# Designing a minibinder against a DHHA1 domain protein

The surface this binder covers on the DHHA1 domain protein from Euryarchaeota runs from a pair of helices, where hydrophobic side chains sit among basic ones, across to a glycine-rich strand and its neighboring loops.

Target: MLAHHRSVIRGLLQYILETGVTELSHLQYIHTGDRFPDTIVGIGAGMALSKLNWKKPIMVLAAMVDEPDVTKVSMRTNEWALARGVDLQGALVEASAAVGGAGGGHRIAAGAFIPHDTEEEFIDGINRILTRQFASADTDNS

Starting binder, 76 residues: QLPFDDPDYRFGDDDLLVRLARGVAAATGEPEPDVDALFDSPAFRRWLAERADDNPAAAEVLEFFRALWRDVFGED

Here is the predicted structure of the unmutated complex.
């Protein structure tokens, strides 16, 4: 099991480092296309996060094999962000519904399926929701 | 059919980390771990390290991630 995954996860990590993420105010993201299996993009993104701007949740957008009109989204964050009100499950459910997709998962690790032609709108939607989540936590924690 | 009964579950729970954590726990008959606490990569490595002496599966997974981390990032 692990030997099969070593080269794929290494490839993903190297791809993230060489390509670089695009940063927004509360989110960083990268498109990986169909280069990597969707079951490993999340763990690879989570590993890479501490070497990126670790205060911003990371989003990976991947092409679905056999569903070219669908983008799979994977997001990861960390305990620091959770303590400050980040809820990736809530963000992905809300933003995906707004573009005709579906989302879910956990507060720290979540995903979505969205129409391929809605990626920009979806990314901006997530960034707005994360901005709101961080702002609400500052009020509650004061 | 689907890997999970709950559609929300599959958006985070089909991840390799979840499968590895469950497999490590199952190897010694431990209860299923709280995977939410483990999605933070340093937390996962700590959880594995706590088990590595008595659980060969934990030791194997831990070395896999440490070697991969060193190879890509130059750190342990």
């Amino acid at each position: 099991m692990l030997a099969h995954h070593r080269s794929v996860i290494r490839g993903l990590l190297q791809y993230i480092l060489e390509t670089g993420v695009t940063e927004l105010s509360h989110l960083q993201y990268i498109h990986t296309g169909d280069r990597f299996p969707d079951t490993i993009v999340g763990i690879g993104a989570g590993m890479a996060l501490s070497k990126l701007n670790w205060k911003k949740p990371i989003m990976v957008l991947a092409a679905m094999v056999d569903e070219p009109d669908v983008t799979k989204v994977s997001m990861r964050t960390n305990e620091w962000a959770l303590a400050r009100g980040v809820d990736l499950q809530g963000a992905l459910v809300e933003a995906s519904a707004a573009v005709g997709g579906a989302g879910g998962g956990h507060r720290i690790a979540a995903g979505a399926f969205i129409p391929h032609d809605t990626e920009e709108e979806f990314i901006d939607g997530i960034n707005r929701i994360l901005t709101r989540q961080f702002a609400s936590a500052d009020t509650d924690n004061s | 059919q689907l890997p999970f009964d709950d559609p929300d579950y599959r958006f985070g729970d089909d991840d390799l980390l979840v499968r590895l954590a469950r497999g490590v726990a199952a190897a010694t008959g431990e209860p299923e771990p709280d995977v939410d606490a483990l999605f933070d990569s340093p937390a996962f490595r700590r959880w594995l390290a706590e088990r590595a002496d008595d659980n060969p599966a934990a030791a194997e997974v831990l070395e896999f991630f440490r070697a991969l981390w060193r190879d890509v990032f130059g750190e342990d």

All structures and changes in binding here are computed, and none has been checked by experiment. Each variant is compared with the parent sequence, meaning the best design up to that point.

## Helix 1 and the edges of the site

The first variant is L16Q/S41D. Binder L16 rests against target H5 and I40 and makes a backbone hydrogen bond to T39, while S41 has no regular partner. If the binder takes on this pair, its engagement is predicted to be impaired. No reliable complex emerges, perhaps because a polar amide suits leucine's hydrophobic spot poorly.

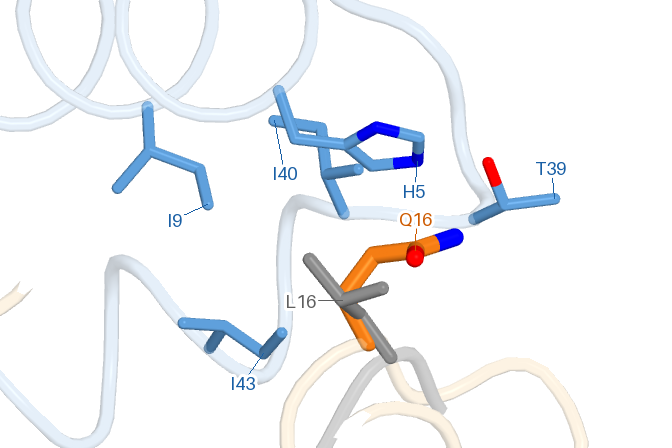
L16Q near target H5, T39 and I40, with the old side chain gray, the new one orange and target residues blue. Here and below, any dashes link polar atoms that lie close in one sampled model; the text goes by what most predictions agree on, which may be fewer bonds.

L16M/L20E changes the same leucine along with binder L20, which touches target L2. The prediction places it below the parent sequence. Its binding arrangement is uncertain, but methionine may fit less snugly than branched leucine, and glutamate would put a charge beside a hydrophobic residue.

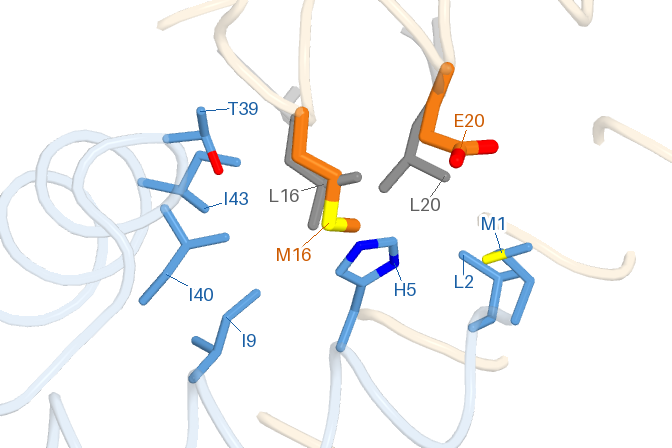
L16M/L20E with target L2, H5, T39 and I40.

In P42E/E75D, the binder's proline has no lasting contact, and its E75 forms a salt bridge with target K51. This variant is predicted to bind more avidly and becomes the parent sequence. D75 keeps the bridge, E42 finds no consistent partner, and binder F11 slides toward target G105, H106 and A109. These contacts don't clearly explain the gain.

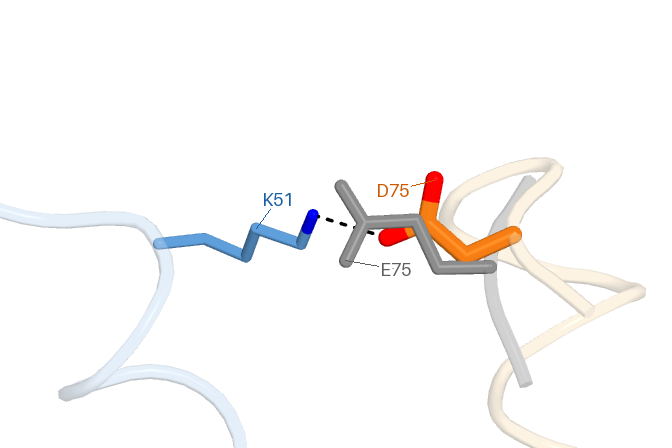
E75D beside target K51.

L17R/E60K replaces binder residues touching target I43 and L2, respectively. With these mutations, the modelled complex seems far more loosely bound. R17 still reaches I43, but K60 leaves L2, and binder D36 loses its hydrogen bond to target H106. Added positive charge may be unwelcome near target helices already rich in arginine.

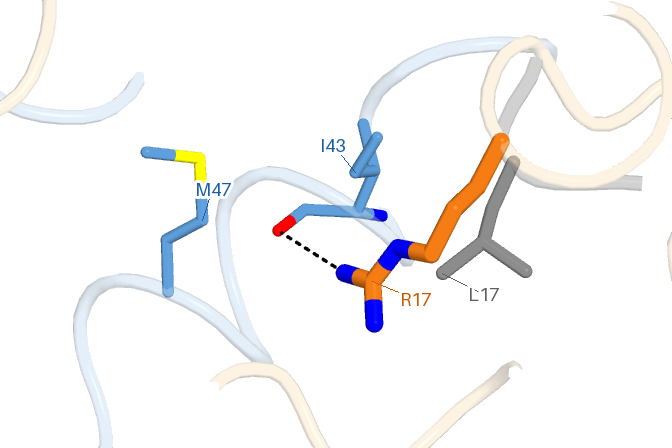
L17R with target I43 and M47.

Q1E/L16A/F44E alters binder L16, which now also contacts target I43, plus Q1 and F44, which only graze target E67 and I43. If the binder adopts all three, engagement is expected to be severely impaired. No dependable placement is found. Alanine would give up most of leucine's packing, though F44E could also disturb the binder's fold.

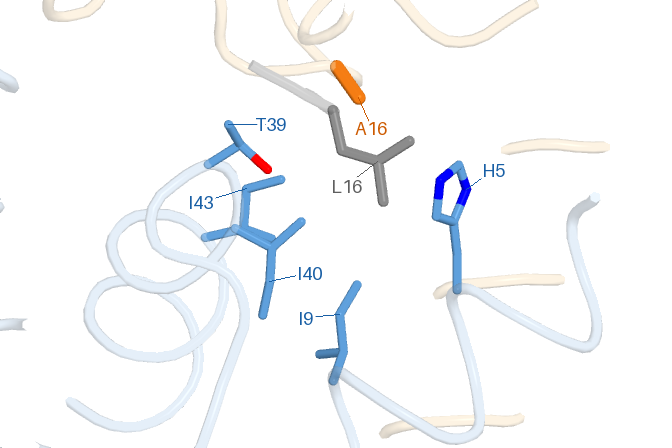
L16A with target H5, T39, I40 and I43.

## Helix 4 and the glycine-rich stretch

E60R/L68H changes binder E60, next to target L2, and L68, which nestles among target I9, R10 and M47. The calculation puts it far below the parent sequence. The complex is too uncertain to read, but a polar ring plausibly fits badly between isoleucine and methionine.

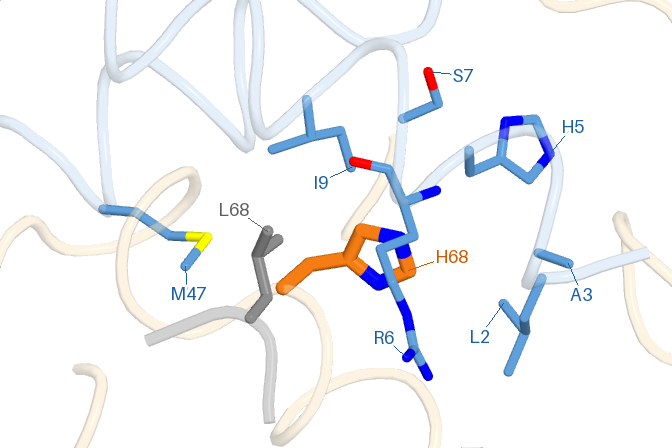
L68H laid onto the earlier design's pose, with target R6, I9 and M47.

In D14S/F39L, binder D14 lies against target T39, and F39 against H106, I108 and A109. The variant is expected to bind much less avidly. S14 only skims T39, while L39 keeps all the ring's partners and binder F11 shifts toward target A112 and F113. Smaller side chains may simply fill these places less well.

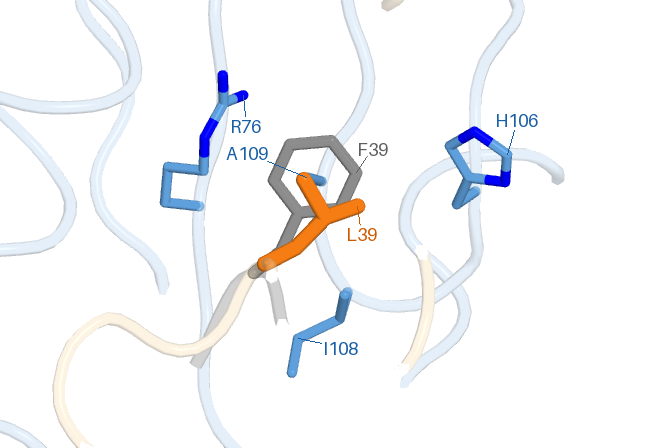
F39L with target H106, I108 and A109.

Q1S/A37I involves two binder residues that just brush target E67 and E79, respectively. With this pair, the predicted complex seems about as tightly bound, and the parent sequence stays. S1 still brushes E67 and I37 has no persistent contact, which suggests that both positions are peripheral.

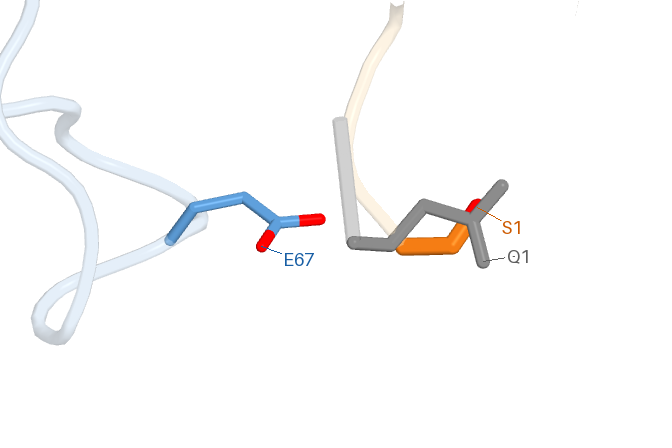
Q1S near target E67.

D15E/A43P/F64L changes binder D15, salt-bridged to target R76; A43, which grazes E79; and F64, which spans L2, H5, R6 and I9. If the binder takes these on, engagement is predicted to suffer greatly. No trustworthy structure results. Leucine may cover too little of the target helix, or proline may distort binder helix 3.

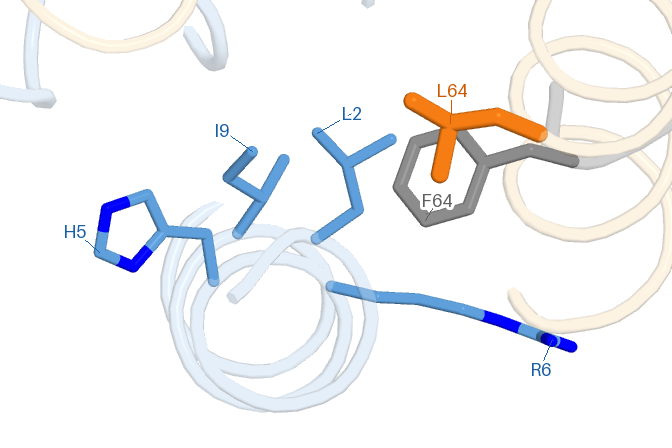
F64L with target L2, H5, R6 and I9.

Q1S/F11M/W69Y again alters the binder's terminus near target E67. It also replaces F11, which lies along target G105, H106 and A109 to G111, and W69, which rests on M47 and K51. The prediction places it far above the parent sequence, so all three are carried forward.

Y69 keeps tryptophan's partners and adds hydrogen bonds to target S50 and the M47 backbone. M11 touches target G105 and A110, and S1 makes no regular contact. Binder D36 gains a salt bridge to target R107, while D15 loses its own to R76. Tyrosine's hydroxyl and methionine's flexibility are both plausible contributors, and since Q1S appeared in a neutral variant, it probably matters least.

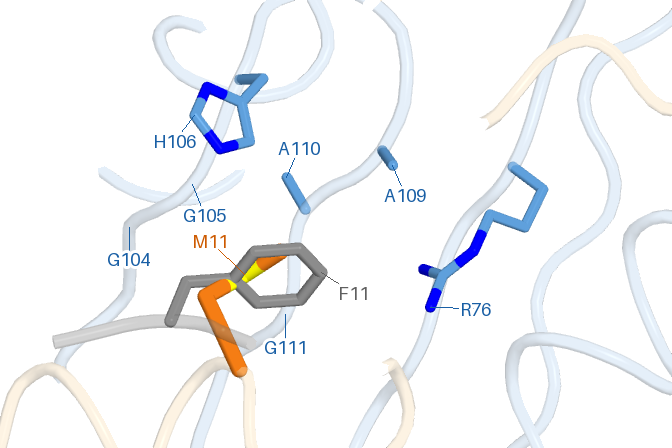
F11M with target G105, H106, A109, A110 and G111.

## The binder's loops and its C-terminal aromatics

In F4I/R19Y, binder F4 contacts target G101, A102 and F113, and R19 glances off H5. The variant is predicted to bind about as well as the parent sequence and is not kept. I4 only grazes A102 and Y19 has no stable partner, so the original contacts seem dispensable, though binder M11 newly touching target G111 might compensate.

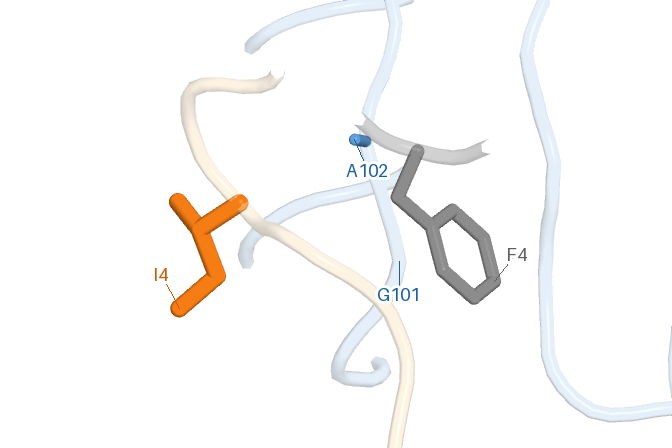
F4I near target G101 and A102, with the old binder laid onto the new pose.

L16Q/D40H/Y69N changes three contacting binder residues. L16 touches target H5 and I43, D40 touches N78 and hydrogen-bonds to the E79 backbone, and Y69 engages M47, S50 and K51. With this set, the modelled complex seems much looser. Its geometry is unresolved, and lost hydrophobic bulk or lost hydrogen bonds could be responsible.

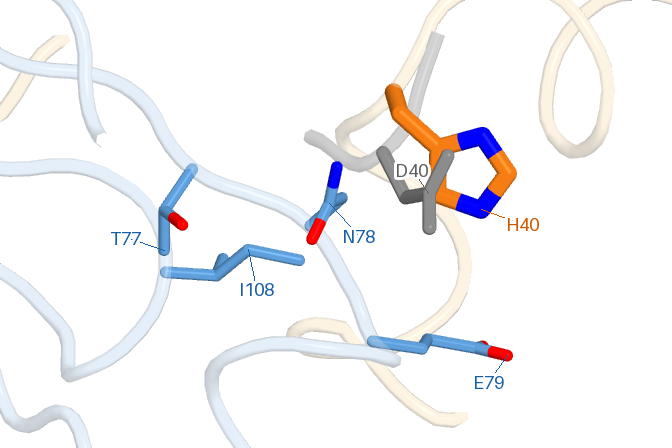
D40H with target N78, E79 and I108.

F65L/F73Y changes two binder rings: F65 sits on target I43 and M47, and F73 on L13, L17 and K51. If the binder acquires both mutations, engagement is expected to be badly impaired. The binder shifts, L65 falls out of contact, and Y73 trades its predecessor's partners for target M47, hydrogen-bonding to its backbone. That bond apparently cannot repay the lost packing.

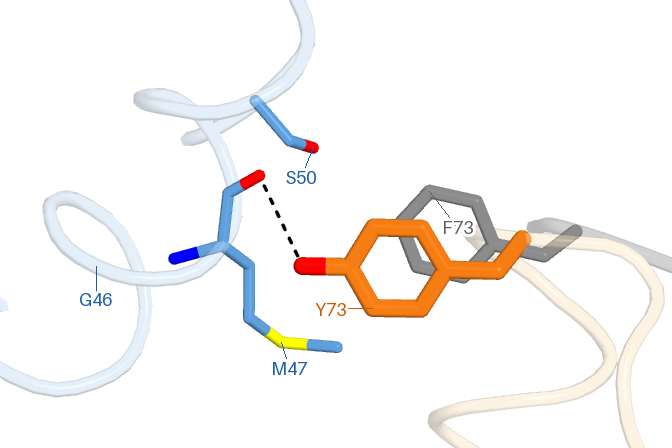
F73Y near target G46, M47 and S50, with the old binder laid onto the new pose.

In Y9Q/L17F/D40K, binder Y9 touches target M64 and F113, L17 touches I43, and D40 bonds to the E79 backbone despite their like charges. The computed result falls far below the parent sequence. K40 does form a salt bridge with E79, and F17 stays on I43, but Q9 disengages, the binder moves, and its D36 loses target R107. Resolving an apparent charge clash may not help when other contacts go with it.

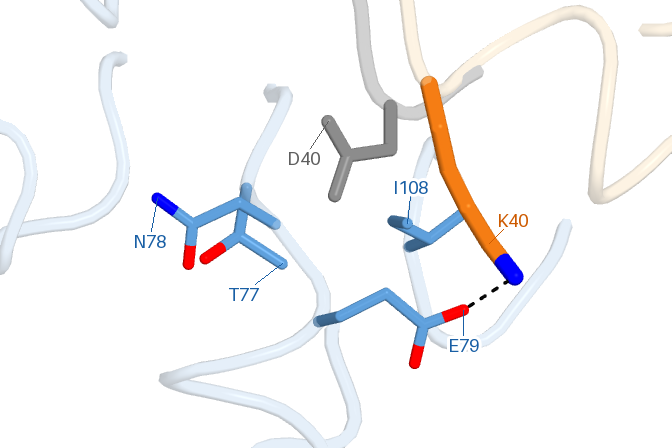
D40K with target N78, E79 and I108.

D15P/F73W changes binder D15, which by now has no regular partner, and F73, set against target L13, L17 and K51. This variant is predicted to bind more avidly and becomes the parent sequence. W73 retains those contacts and adds target A48, P15 grazes T39, and binder M11 gains target G103, G104 and G111. The larger ring may fill its site better, while proline could steady the start of helix 1.

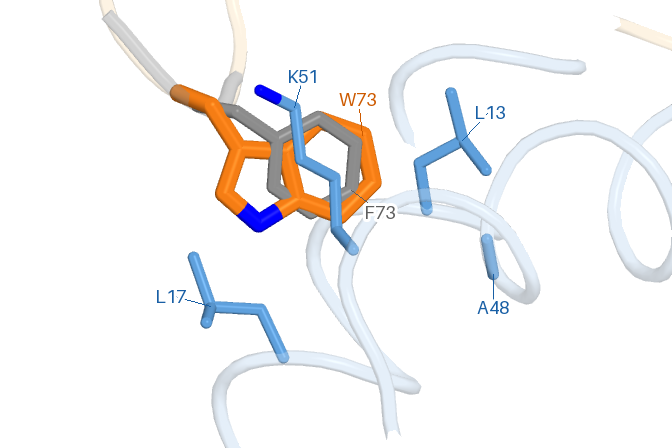
F73W with target L13, L17, A48 and K51.

## Contacts around target M47

D40T/L68M replaces binder D40, beside target N78 and E79, and L68, which contacts R6, I9, R10 and M47. With these mutations, the predicted complex seems far more loosely held. No convincing binding mode appears. Methionine is still hydrophobic, so leucine's shape may matter, though losing D40 could account for the drop.

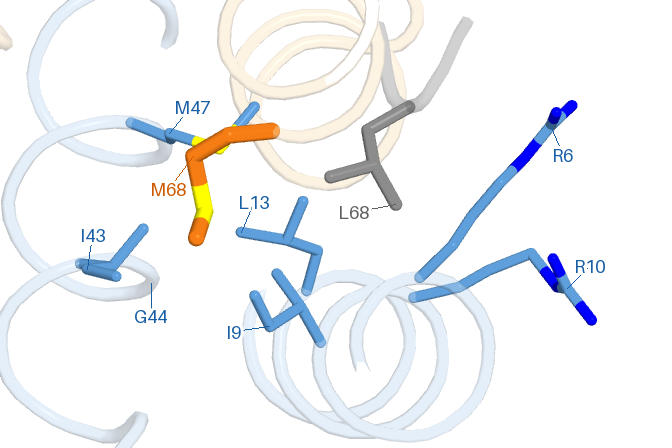
L68M laid onto the earlier design's pose, with target R6, I9, R10 and M47.

M11F/Y69R/W73F restores two starting phenylalanines and puts arginine at 69. Binder M11 currently touches target G103, G104, G111 and F113; Y69 touches M47 and K51; and W73 touches L13, L17, A48 and K51. If the binder takes on this trio, engagement is predicted to be impaired. F11 still lies along the strand, but F73 gives up A48. R69 hydrogen-bonds to target S50, yet loses M47 and sits close to K51, where like charges probably repel.

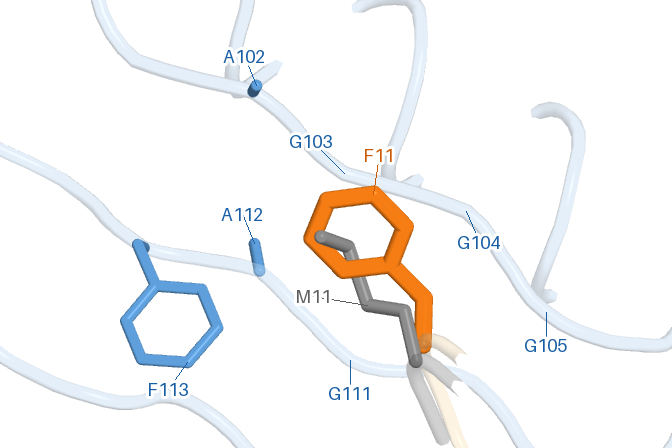
M11F with target G103, G104, G111 and F113.

E42N/L68Q alters binder E42, now resting on target S50, and L68 in its site among R6, I9, R10 and M47. The prediction ranks it far below the parent sequence. The binder cannot be placed reliably. Like histidine and methionine before it, glutamine may fail to reproduce leucine's compact hydrophobic fit, although none was tried alone.

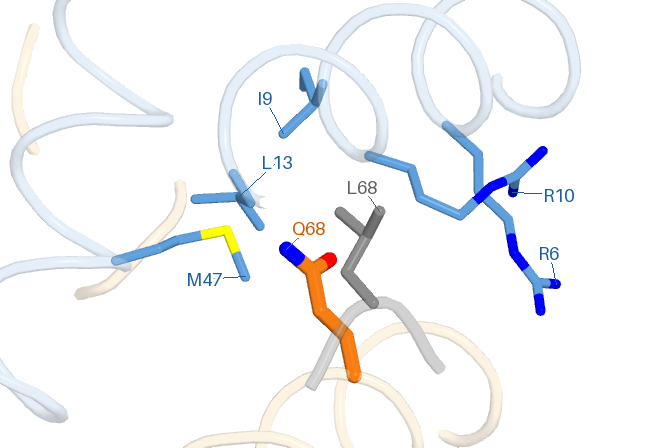
L68Q laid onto the earlier design's pose, with target I9, R10, L13 and M47.

## The whole interface

The best design carries Q1S/F11M/D15P/P42E/W69Y/F73W/E75D. It is predicted to bind far better than the starting binder, with a confidently modelled interface.

Final binder: SLPFDDPDYRMGDDPLLVRLARGVAAATGEPEPDVDALFDSEAFRRWLAERADDNPAAAEVLEFFRALYRDVWGDD

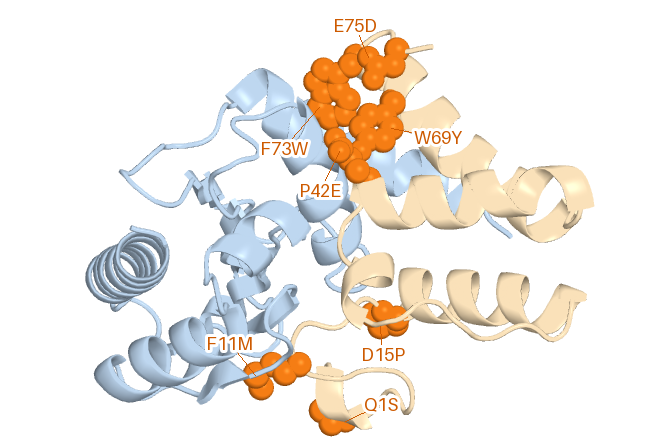
The final complex, with the target pale blue, the binder pale orange and side chains that differ from the start as orange spheres.

Because mutations always came in groups, the preference at any one position is an inference. The predictions favor a hydrophobic face on binder helix 4: aromatic rings at 64 and 65, leucine at 68, tyrosine at 69 for packing and hydrogen bonding at target M47, and tryptophan at 73 to reach target L13, L17 and A48. Binder L16 and L17 add coverage of target I43.

Across the site, they favor methionine at binder 11 along the glycine-rich strand, phenylalanine at 39 against target H106 and I108, and aspartate at 40 for the E79 backbone. Binder aspartates 14, 36, 71 and 75 pair with target R76, R107, R6/R10 and K51, respectively, while binder positions 1, 4, 19 and 37 look tolerant.

The changes to avoid, on these predictions, are replacing binder L16, L68 or D40, shrinking the contacting phenylalanines at 39, 64 and 65, and adding positive charge at 17, 60 or 69.